The target was the AP endonuclease from Sphaerochaeta.

Target sequence: MVPFSANIEMLNDQEPFLERIGKAKCSGFDAIEFWSWENKDLVAIRELCEEFGLFVSSISGDGSDYSLCDDTQLKGYVDYARASFEAAKQVGSSIVVIHSNALSDGKVVDSYSDIPITRLYMNMVKTLLALAPYAEKAGITCVLEPLNRYIDHQGNLLHTLYDAAQVVEVVGSPNIALLYDLYHMQIESGNLCGNYDRFAAHVRHIHVADYPGRHEPGTGEIQYDQVASHILKQGYSGVFAFELSPSRTYEAAVRSIMNLRNTLL

Starting nanobody, numbered sequentially along its chain: EVQLVESGGGLVQAGGSLRLFCAASGFTVEDSDMAWLRQAPGKRREWVALIFDNDVTTYAKSVKDRFTISRDNAKNTVSLQMNSLKPEDTAIYFCAKISGFRGLSFDSWGQGTQVTVSS

A model of the two together, with the target as the first chain:
Amino acid sequence: MVPFSANIEMLNDQEPFLERIGKAKCSGFDAIEFWSWENKDLVAIRELCEEFGLFVSSISGDGSDYSLCDDTQLKGYVDYARASFEAAKQVGSSIVVIHSNALSDGKVVDSYSDIPITRLYMNMVKTLLALAPYAEKAGITCVLEPLNRYIDHQGNLLHTLYDAAQVVEVVGSPNIALLYDLYHMQIESGNLCGNYDRFAAHVRHIHVADYPGRHEPGTGEIQYDQVASHILKQGYSGVFAFELSPSRTYEAAVRSIMNLRNTLL
Amino acid sequence: EVQLVESGGGLVQAGGSLRLFCAASGFTVEDSDMAWLRQAPGKRREWVALIFDNDVTTYAKSVKDRFTISRDNAKNTVSLQMNSLKPEDTAIYFCAKISGFRGLSFDSWGQGTQVTVSS
Repeated sequence: MVPFSANIEMLNDQEPFLERIGKAKCSGFDAIEFWSWENKDLVAIRELCEEFGLFVSSISGDGSDYSLCDDTQLKGYVDYARASFEAAKQVGSSIVVIHSNALSDGKVVDSYSDIPITRLYMNMVKTLLALAPYAEKAGITCVLEPLNRYIDHQGNLLHTLYDAAQVVEVVGSPNIALLYDLYHMQIESGNLCGNYDRFAAHVRHIHVADYPGRHEPGTGEIQYDQVASHILKQGYSGVFAFELSPSRTYEAAVRSIMNLRNTLL
Repeated sequence: EVQLVESGGGLVQAGGSLRLFCAASGFTVEDSDMAWLRQAPGKRREWVALIFDNDVTTYAKSVKDRFTISRDNAKNTVSLQMNSLKPEDTAIYFCAKISGFRGLSFDSWGQGTQVTVSS
């Protein structure tokens, strides 16, 4: 049975953060995940997850200060990511999420219009090669997430699973892998099952939301009963993490999420 | 004019070692991202080793831990030390200057040097 993770930054953002953990358990999730570890009570999060029998499926590995696009920031990026590995270990997550660009509140905060795109990709590879030994030693997998440029992340460099896969292949570390966000990749390329098949060896984490609207499965155009079933049949062994906002109520969204689980049994 | 001239190829027994050299002119290897590629008969050209302008290196899975790329900035050369050679390593080896990333793009490469590994 595939673990379902609640992204509690989005799914239940109306309640105090720590209360969302117990609610995720009562809703039938196996895991939670969240974004920045800064300004969070990591001890309390760990204790509540242990109390409820939940695990933390991922946290953010980077943020707003450093970019993979800029190799003058290599030391700063690696130092920040290593701090994220320590935070991940403290809450019991083995996965951190990383992006090509520095992000603040989900928005790209840097511009590299004077640097050729091919150089930006090489800069990303250089920084990830420097980071990989630390991720390996820490037992943490960095999952690189391509993002859509049209709706949510205008200006973001890495926007296809193909290009992200080329980066991780050149880096060549088992601890530098891919996050397949089905919402973002529907917007950028579609072909969700085909792209999973092509890059499955690198995919270690999957984000789920429907398009349009970034709401629960069943509210948009992605046929999740077919897509999720296909991915599982191809041997995916990670979690499905629900990074979405309810279209109506939290309870209705959870009902739709758990109906999807029942079709995957 | 950018030129790359490979040398050091030859016939070697399986398990043996060989060192390839690449002499560069028309640009500075110290300031460049460089690669060794190979092409076996009937196969696509594939990269085997990369070295970046900050001396970070990476290798194709098939040669990792057996091959070592390095450069000598004073001589403006790049080399490939190949150990524990296998018949599957038989190919023409090319030195290249990397121009970009999207399946790795290259500005130029030389005519190559033949490596033949006998079983």

Every structure and binding outcome here was predicted from a modelled interface, and none was measured.

## Mutant 1: I98L and S105D

Let's begin in the binder's CDR3 loop, with I98L and S105D. Ile98 rested against the target's Met122, while Ser105 had no lasting partner. Predicted affinity fell sharply, and the starting design remained the current lead. No reliable pose emerged. Leucine may have fitted the methionine less well, or the new charge may have disturbed the loop.

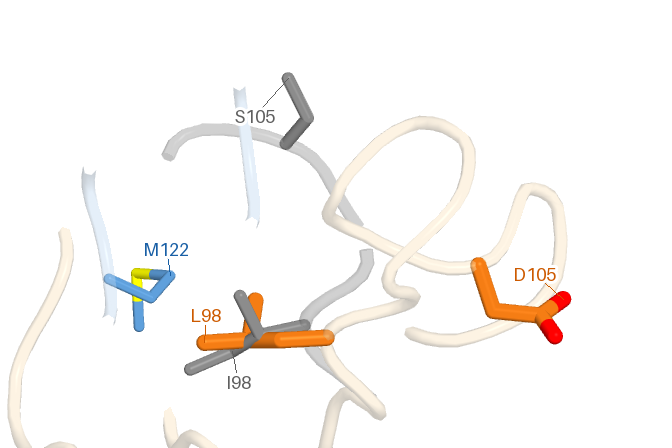
I98L and S105D are overlaid on the earlier pose near target Met122, with old side chains gray, new ones orange and target residues blue. In every panel, a dashed line is a polar contact in that particular model; the text goes by what most predictions agree on, which may be fewer bonds.

## Mutant 2: N54Y and G100A

Next came N54Y in CDR2 and G100A in CDR3. Asn54 grazed the target's Leu74 and Lys126, and Gly100 brushed its Thr118 and Met122. The pair was predicted to be strongly deleterious, and the binder could not be placed with confidence. Both swaps added bulk close to the target, so crowding was one possible cause.

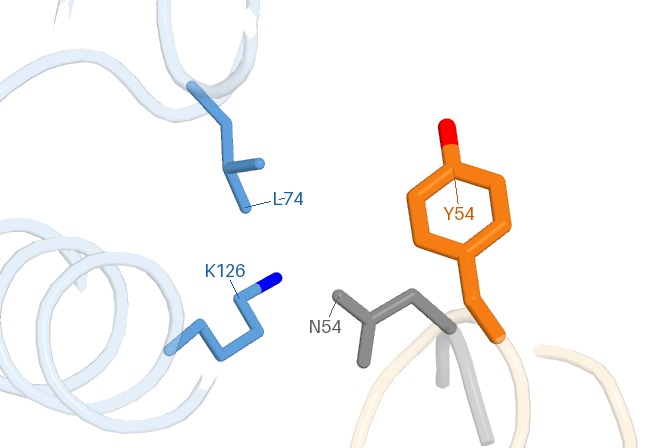
N54Y is laid onto the earlier pose beside target Leu74 and Lys126.

## Mutant 3: R102Y and L104V

R102Y and L104V both lay in CDR3. Arg102 formed a salt bridge with the target's Asp163, whereas Leu104 made no steady contact. This mutant was predicted to bind much more weakly. Without a trustworthy pose, the effects of the lost charge, the new ring and the shorter valine could not be separated.

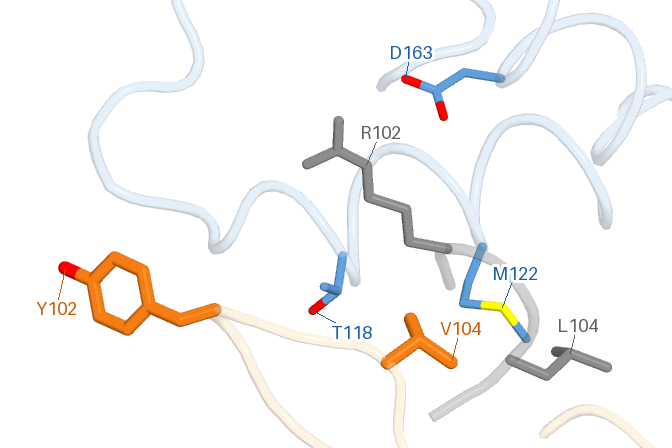
R102Y and L104V are overlaid on the earlier pose with target Thr118, Met122 and Asp163.

## Mutant 4: D33Y and G103L

Now consider D33Y in CDR1 with G103L in CDR3. Asp33 made a salt bridge to the target's Arg119 and leaned on Met122, while Gly103 only skimmed target Gln166. Predicted affinity rose, and this mutant became the current lead.

Tyr33 gave up the bridge but stayed against Met122. Leu103 settled among the target's helical residues Tyr121, Met122, Val125, Gln166, Val167 and Val170. Nearby contacts rearranged, and the binder's Gly100 gained a backbone hydrogen bond to target Thr118. Covering that largely nonpolar patch with leucine plausibly helped, although this pair alone could not assign the credit.

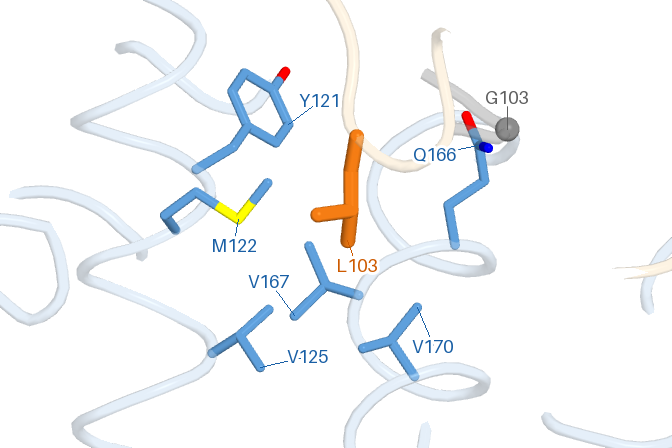
G103L is shown among target Tyr121, Met122, Val125, Gln166, Val167 and Val170, with the old binder laid onto the new pose.

## Mutant 5: L103G

L103G took the leucine off that patch while keeping Tyr33. The modelled interface deteriorated markedly. Gly103 made only glancing contact with the target's Tyr162 and Gln166, and the binder's Leu50 lost touch with target Val170. This single swap isolated the leucine's value in the current lead, which probably came from burying nonpolar surface and perhaps from steadying the loop.

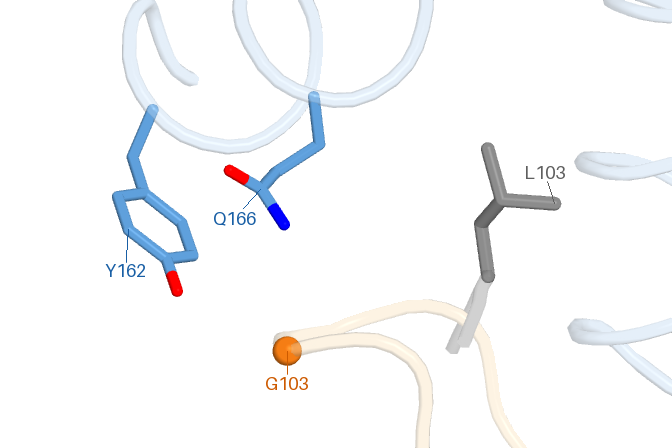
L103G is shown near target Tyr162 and Gln166, with the old binder laid onto the new pose.

## Mutant 6: L103D

What about L103D, which replaced the same patch-covering leucine with an acid? The predicted effect was negative, though less severe than with glycine. Asp103 hydrogen-bonded to the target's Tyr162, but the broad packing disappeared. A polar bond apparently could not make up for the lost hydrophobic contact.

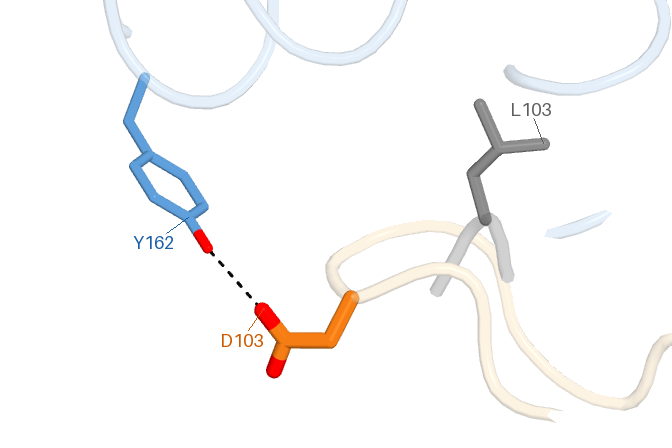
L103D is shown beside target Tyr162, with the old binder laid onto the new pose.

## Mutant 7: L104H

One position along, L104H replaced a leucine that, in the current lead, lay against the target's Val170. Predicted affinity dropped steeply. There was no dependable pose to inspect, but a polar imidazole ring was probably a poor partner for valine's methyl groups.

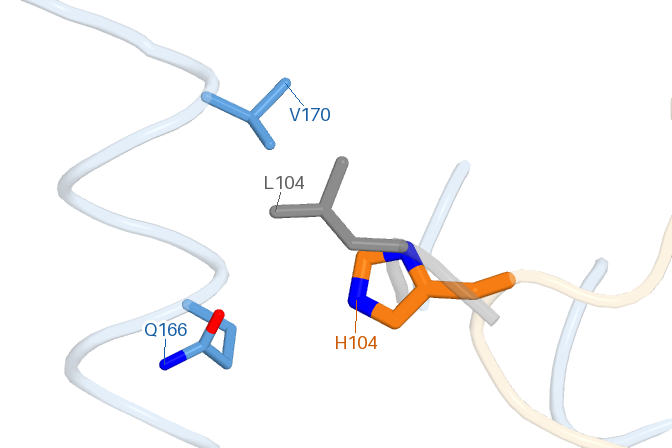
L104H is shown with target Gln166 and Val170.

## Mutant 8: D53F

Over in CDR2, D53F replaced an aspartate that formed salt bridges with the target's Arg119 and Lys126. The swap was predicted to be highly deleterious, and the binder's placement became uncertain. Phenylalanine could not balance either positive charge, which suggested that this part of the target favored an acid.

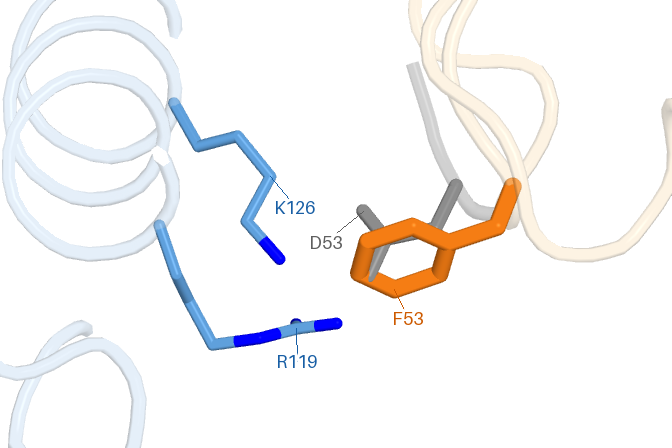
D53F is overlaid on the earlier pose beside target Arg119 and Lys126.

## Mutant 9: R102L and L103G

This mutant combined R102L with L103G. Arg102 lay against the target's Tyr162 and paired with its Asp163, while Leu103 covered the nonpolar patch. Binding was predicted to be far weaker. Leu102 touched target Tyr121 and Asp163, and Gly103 scarcely reached Gln166. Since L103G alone had been very costly, it could have accounted for the loss without any harm from R102L.

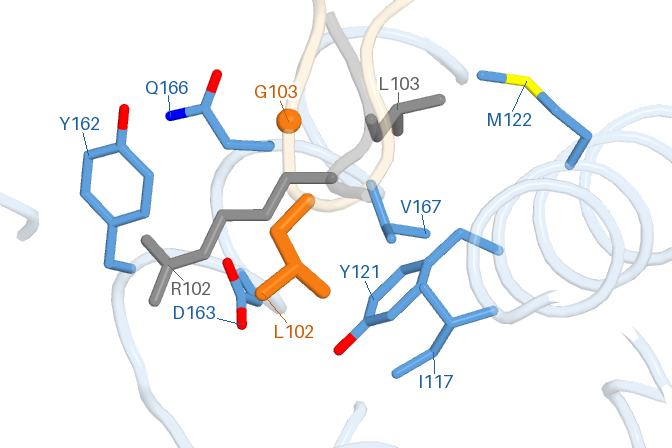
R102L and L103G are shown with target residues including Tyr121, Tyr162, Asp163 and Gln166.

## Mutant 10: L103I

L103I exchanged the leucine on the nonpolar patch for its isomer. The swap was predicted to be about neutral, so the current lead kept leucine. Ile103 reached the same target residues, suggesting that hydrophobic bulk mattered more here than where the side chain branched.

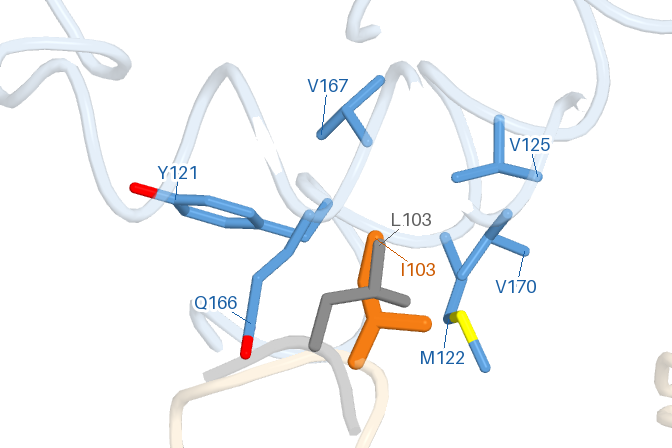
L103I is shown among target Tyr121, Met122, Val125, Gln166, Val167 and Val170.

## Mutant 11: F101Y and L103H

Then came F101Y with L103H. In the current lead, Phe101 only brushed the target's Ile117 and Thr118, while Leu103 occupied the patch around Val125 and Val167. The predicted effect was strongly negative, with no convincing pose. Both swaps added polarity. Histidine may have suited the patch poorly, but the tyrosine could also have contributed.

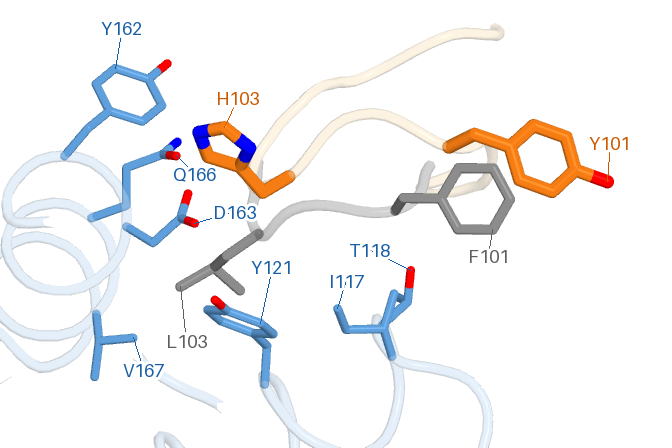
F101Y and L103H are overlaid on the earlier pose with target residues including Ile117, Thr118, Tyr121 and Val167.

## Mutant 12: F52W and L104R

F52W and L104R changed CDR2 and CDR3 together. Phe52 sat against the target's Met122, Val125 and Lys126, and Leu104 against its Val170. The modelled interface deteriorated badly, leaving the pose unresolved. Tryptophan might have been too large, or arginine's charge unwelcome beside valine, or both.

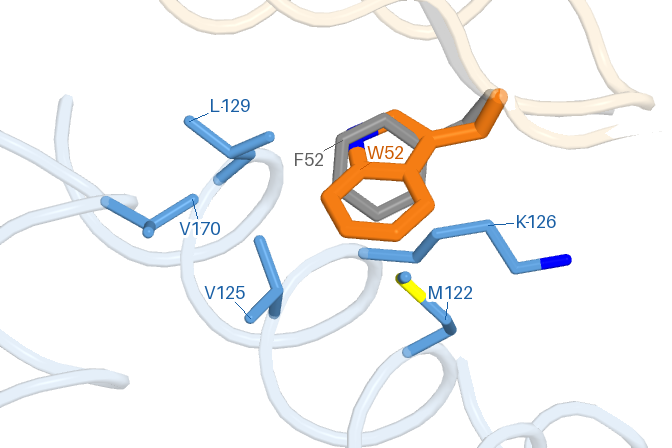
F52W is laid onto the earlier pose with target Met122, Val125, Lys126, Leu129 and Val170.

## Mutant 13: V56A and R102L

Here V56A in CDR2 accompanied R102L. Val56 lightly touched the target's Leu129, and Arg102 contacted its Tyr162 and bridged to Asp163. The mutant was predicted to bind more tightly and became the current lead.

Ala56 still only grazed Leu129, and Leu102 had no steady partner. The binder's Phe52 regained a contact with target Leu129, while Asp53 lost its bridge to target Arg119. These contacts did not readily explain the gain, and neither swap could be credited alone. The bridge to Asp163, however, was evidently dispensable here.

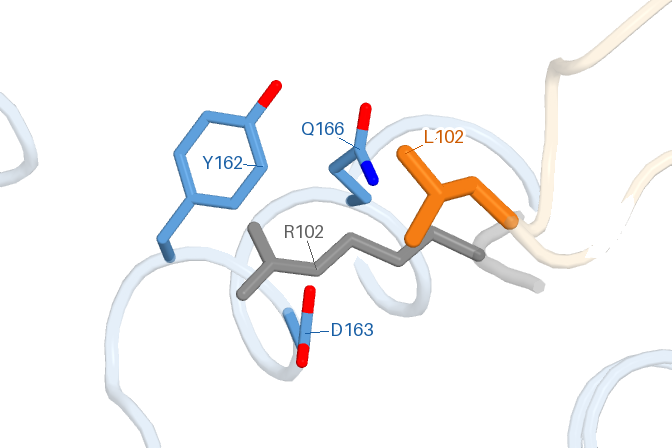
R102L is shown near target Tyr162, Asp163 and Gln166.

## Mutant 14: G100F

G100F added a ring at the CDR3 glycine whose backbone hydrogen-bonded to the target's Thr118. Predicted affinity fell a long way. Phe100 did pack against target Thr118, Arg119 and Met122, but the whole binder shifted. Its Tyr33 gained a hydrogen bond to target Lys126, and its Ile98 came off Met122. The ring seemingly found room only by displacing a better arrangement.

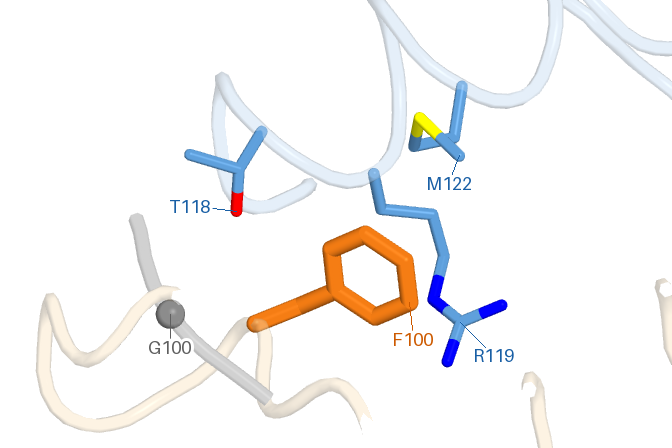
G100F is shown with target Thr118, Arg119 and Met122, with the old binder laid onto the new pose.

## Mutant 15: Y33E

Back in CDR1, Y33E replaced the tyrosine resting on the target's Met122. The swap was predicted to be beneficial and was carried into the current lead. Glu33 kept the methionine contact and added a salt bridge to target Arg119, and the binder's Asp53 recovered its own bridge to that arginine. Glutamate probably served both neighbors, offering methylene groups to the methionine and a negative charge to the arginine.

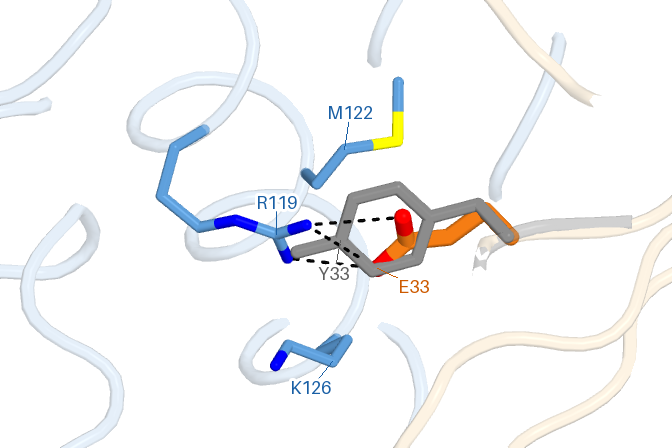
Y33E is shown with target Arg119, Met122 and Lys126.

## Mutant 16: E33D and T58S

E33D and T58S each trimmed away a carbon. Glu33 engaged the target's Arg119 and Met122, while Thr58 in CDR2 touched its Leu129 and Val170 and hydrogen-bonded to the Val170 backbone. The predicted effect was heavily negative, so neither swap was kept.

Asp33 stayed on Met122 but paired with target Lys126, and both it and the binder's Asp53 were left without bridges to Arg119. Ser58 kept the Val170 interactions but lost Leu129. Either the rearranged charges or the missing methyl group could have been responsible.

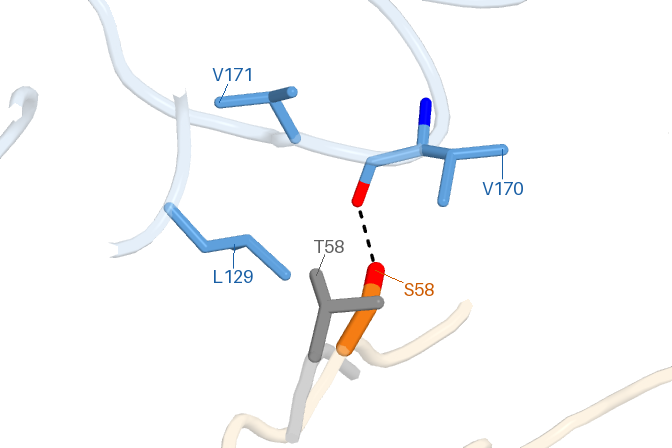
T58S is shown with target Leu129, Val170 and Val171.

## What the predictions favored

The best design was mutant 15, predicted to bind far more tightly than the start, from which it differed by D33E, V56A, R102L and G103L.

Final sequence: EVQLVESGGGLVQAGGSLRLFCAASGFTVEDSEMAWLRQAPGKRREWVALIFDNDATTYAKSVKDRFTISRDNAKNTVSLQMNSLKPEDTAIYFCAKISGFLLLSFDSWGQGTQVTVSS

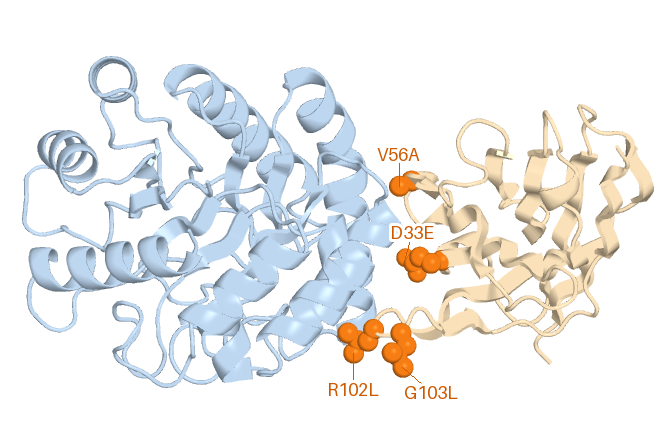
The whole final complex is shown with the target pale blue, the binder pale orange and side chains that differ from the start as orange spheres.

So what did this target want? The predictions favored acids facing its basic residues, with the binder's Glu33 bridging to Arg119 and Asp53 to both Arg119 and Lys126. Beside those charges, they favored nonpolar cover for the target's helices. The binder's Phe52 spanned Met122, Val125, Lys126 and Leu129, and its Ile98 also met Met122. Its Trp47, Thr58 and Leu104 gathered around target Val170, with Thr58 supplying a hydrogen bond to the backbone.

At binder position 103, the predictions preferred leucine or isoleucine. The exact seat was less certain, because in the final model Leu103 lay against target Tyr162 instead of the broader patch, with the binder's Phe101 on Tyr121. Position 102 did not need a positive charge.

The clearest things to avoid in the binder, judging from single swaps, were glycine or aspartate at 103, histidine at 104, and phenylalanine in place of Asp53 or Gly100.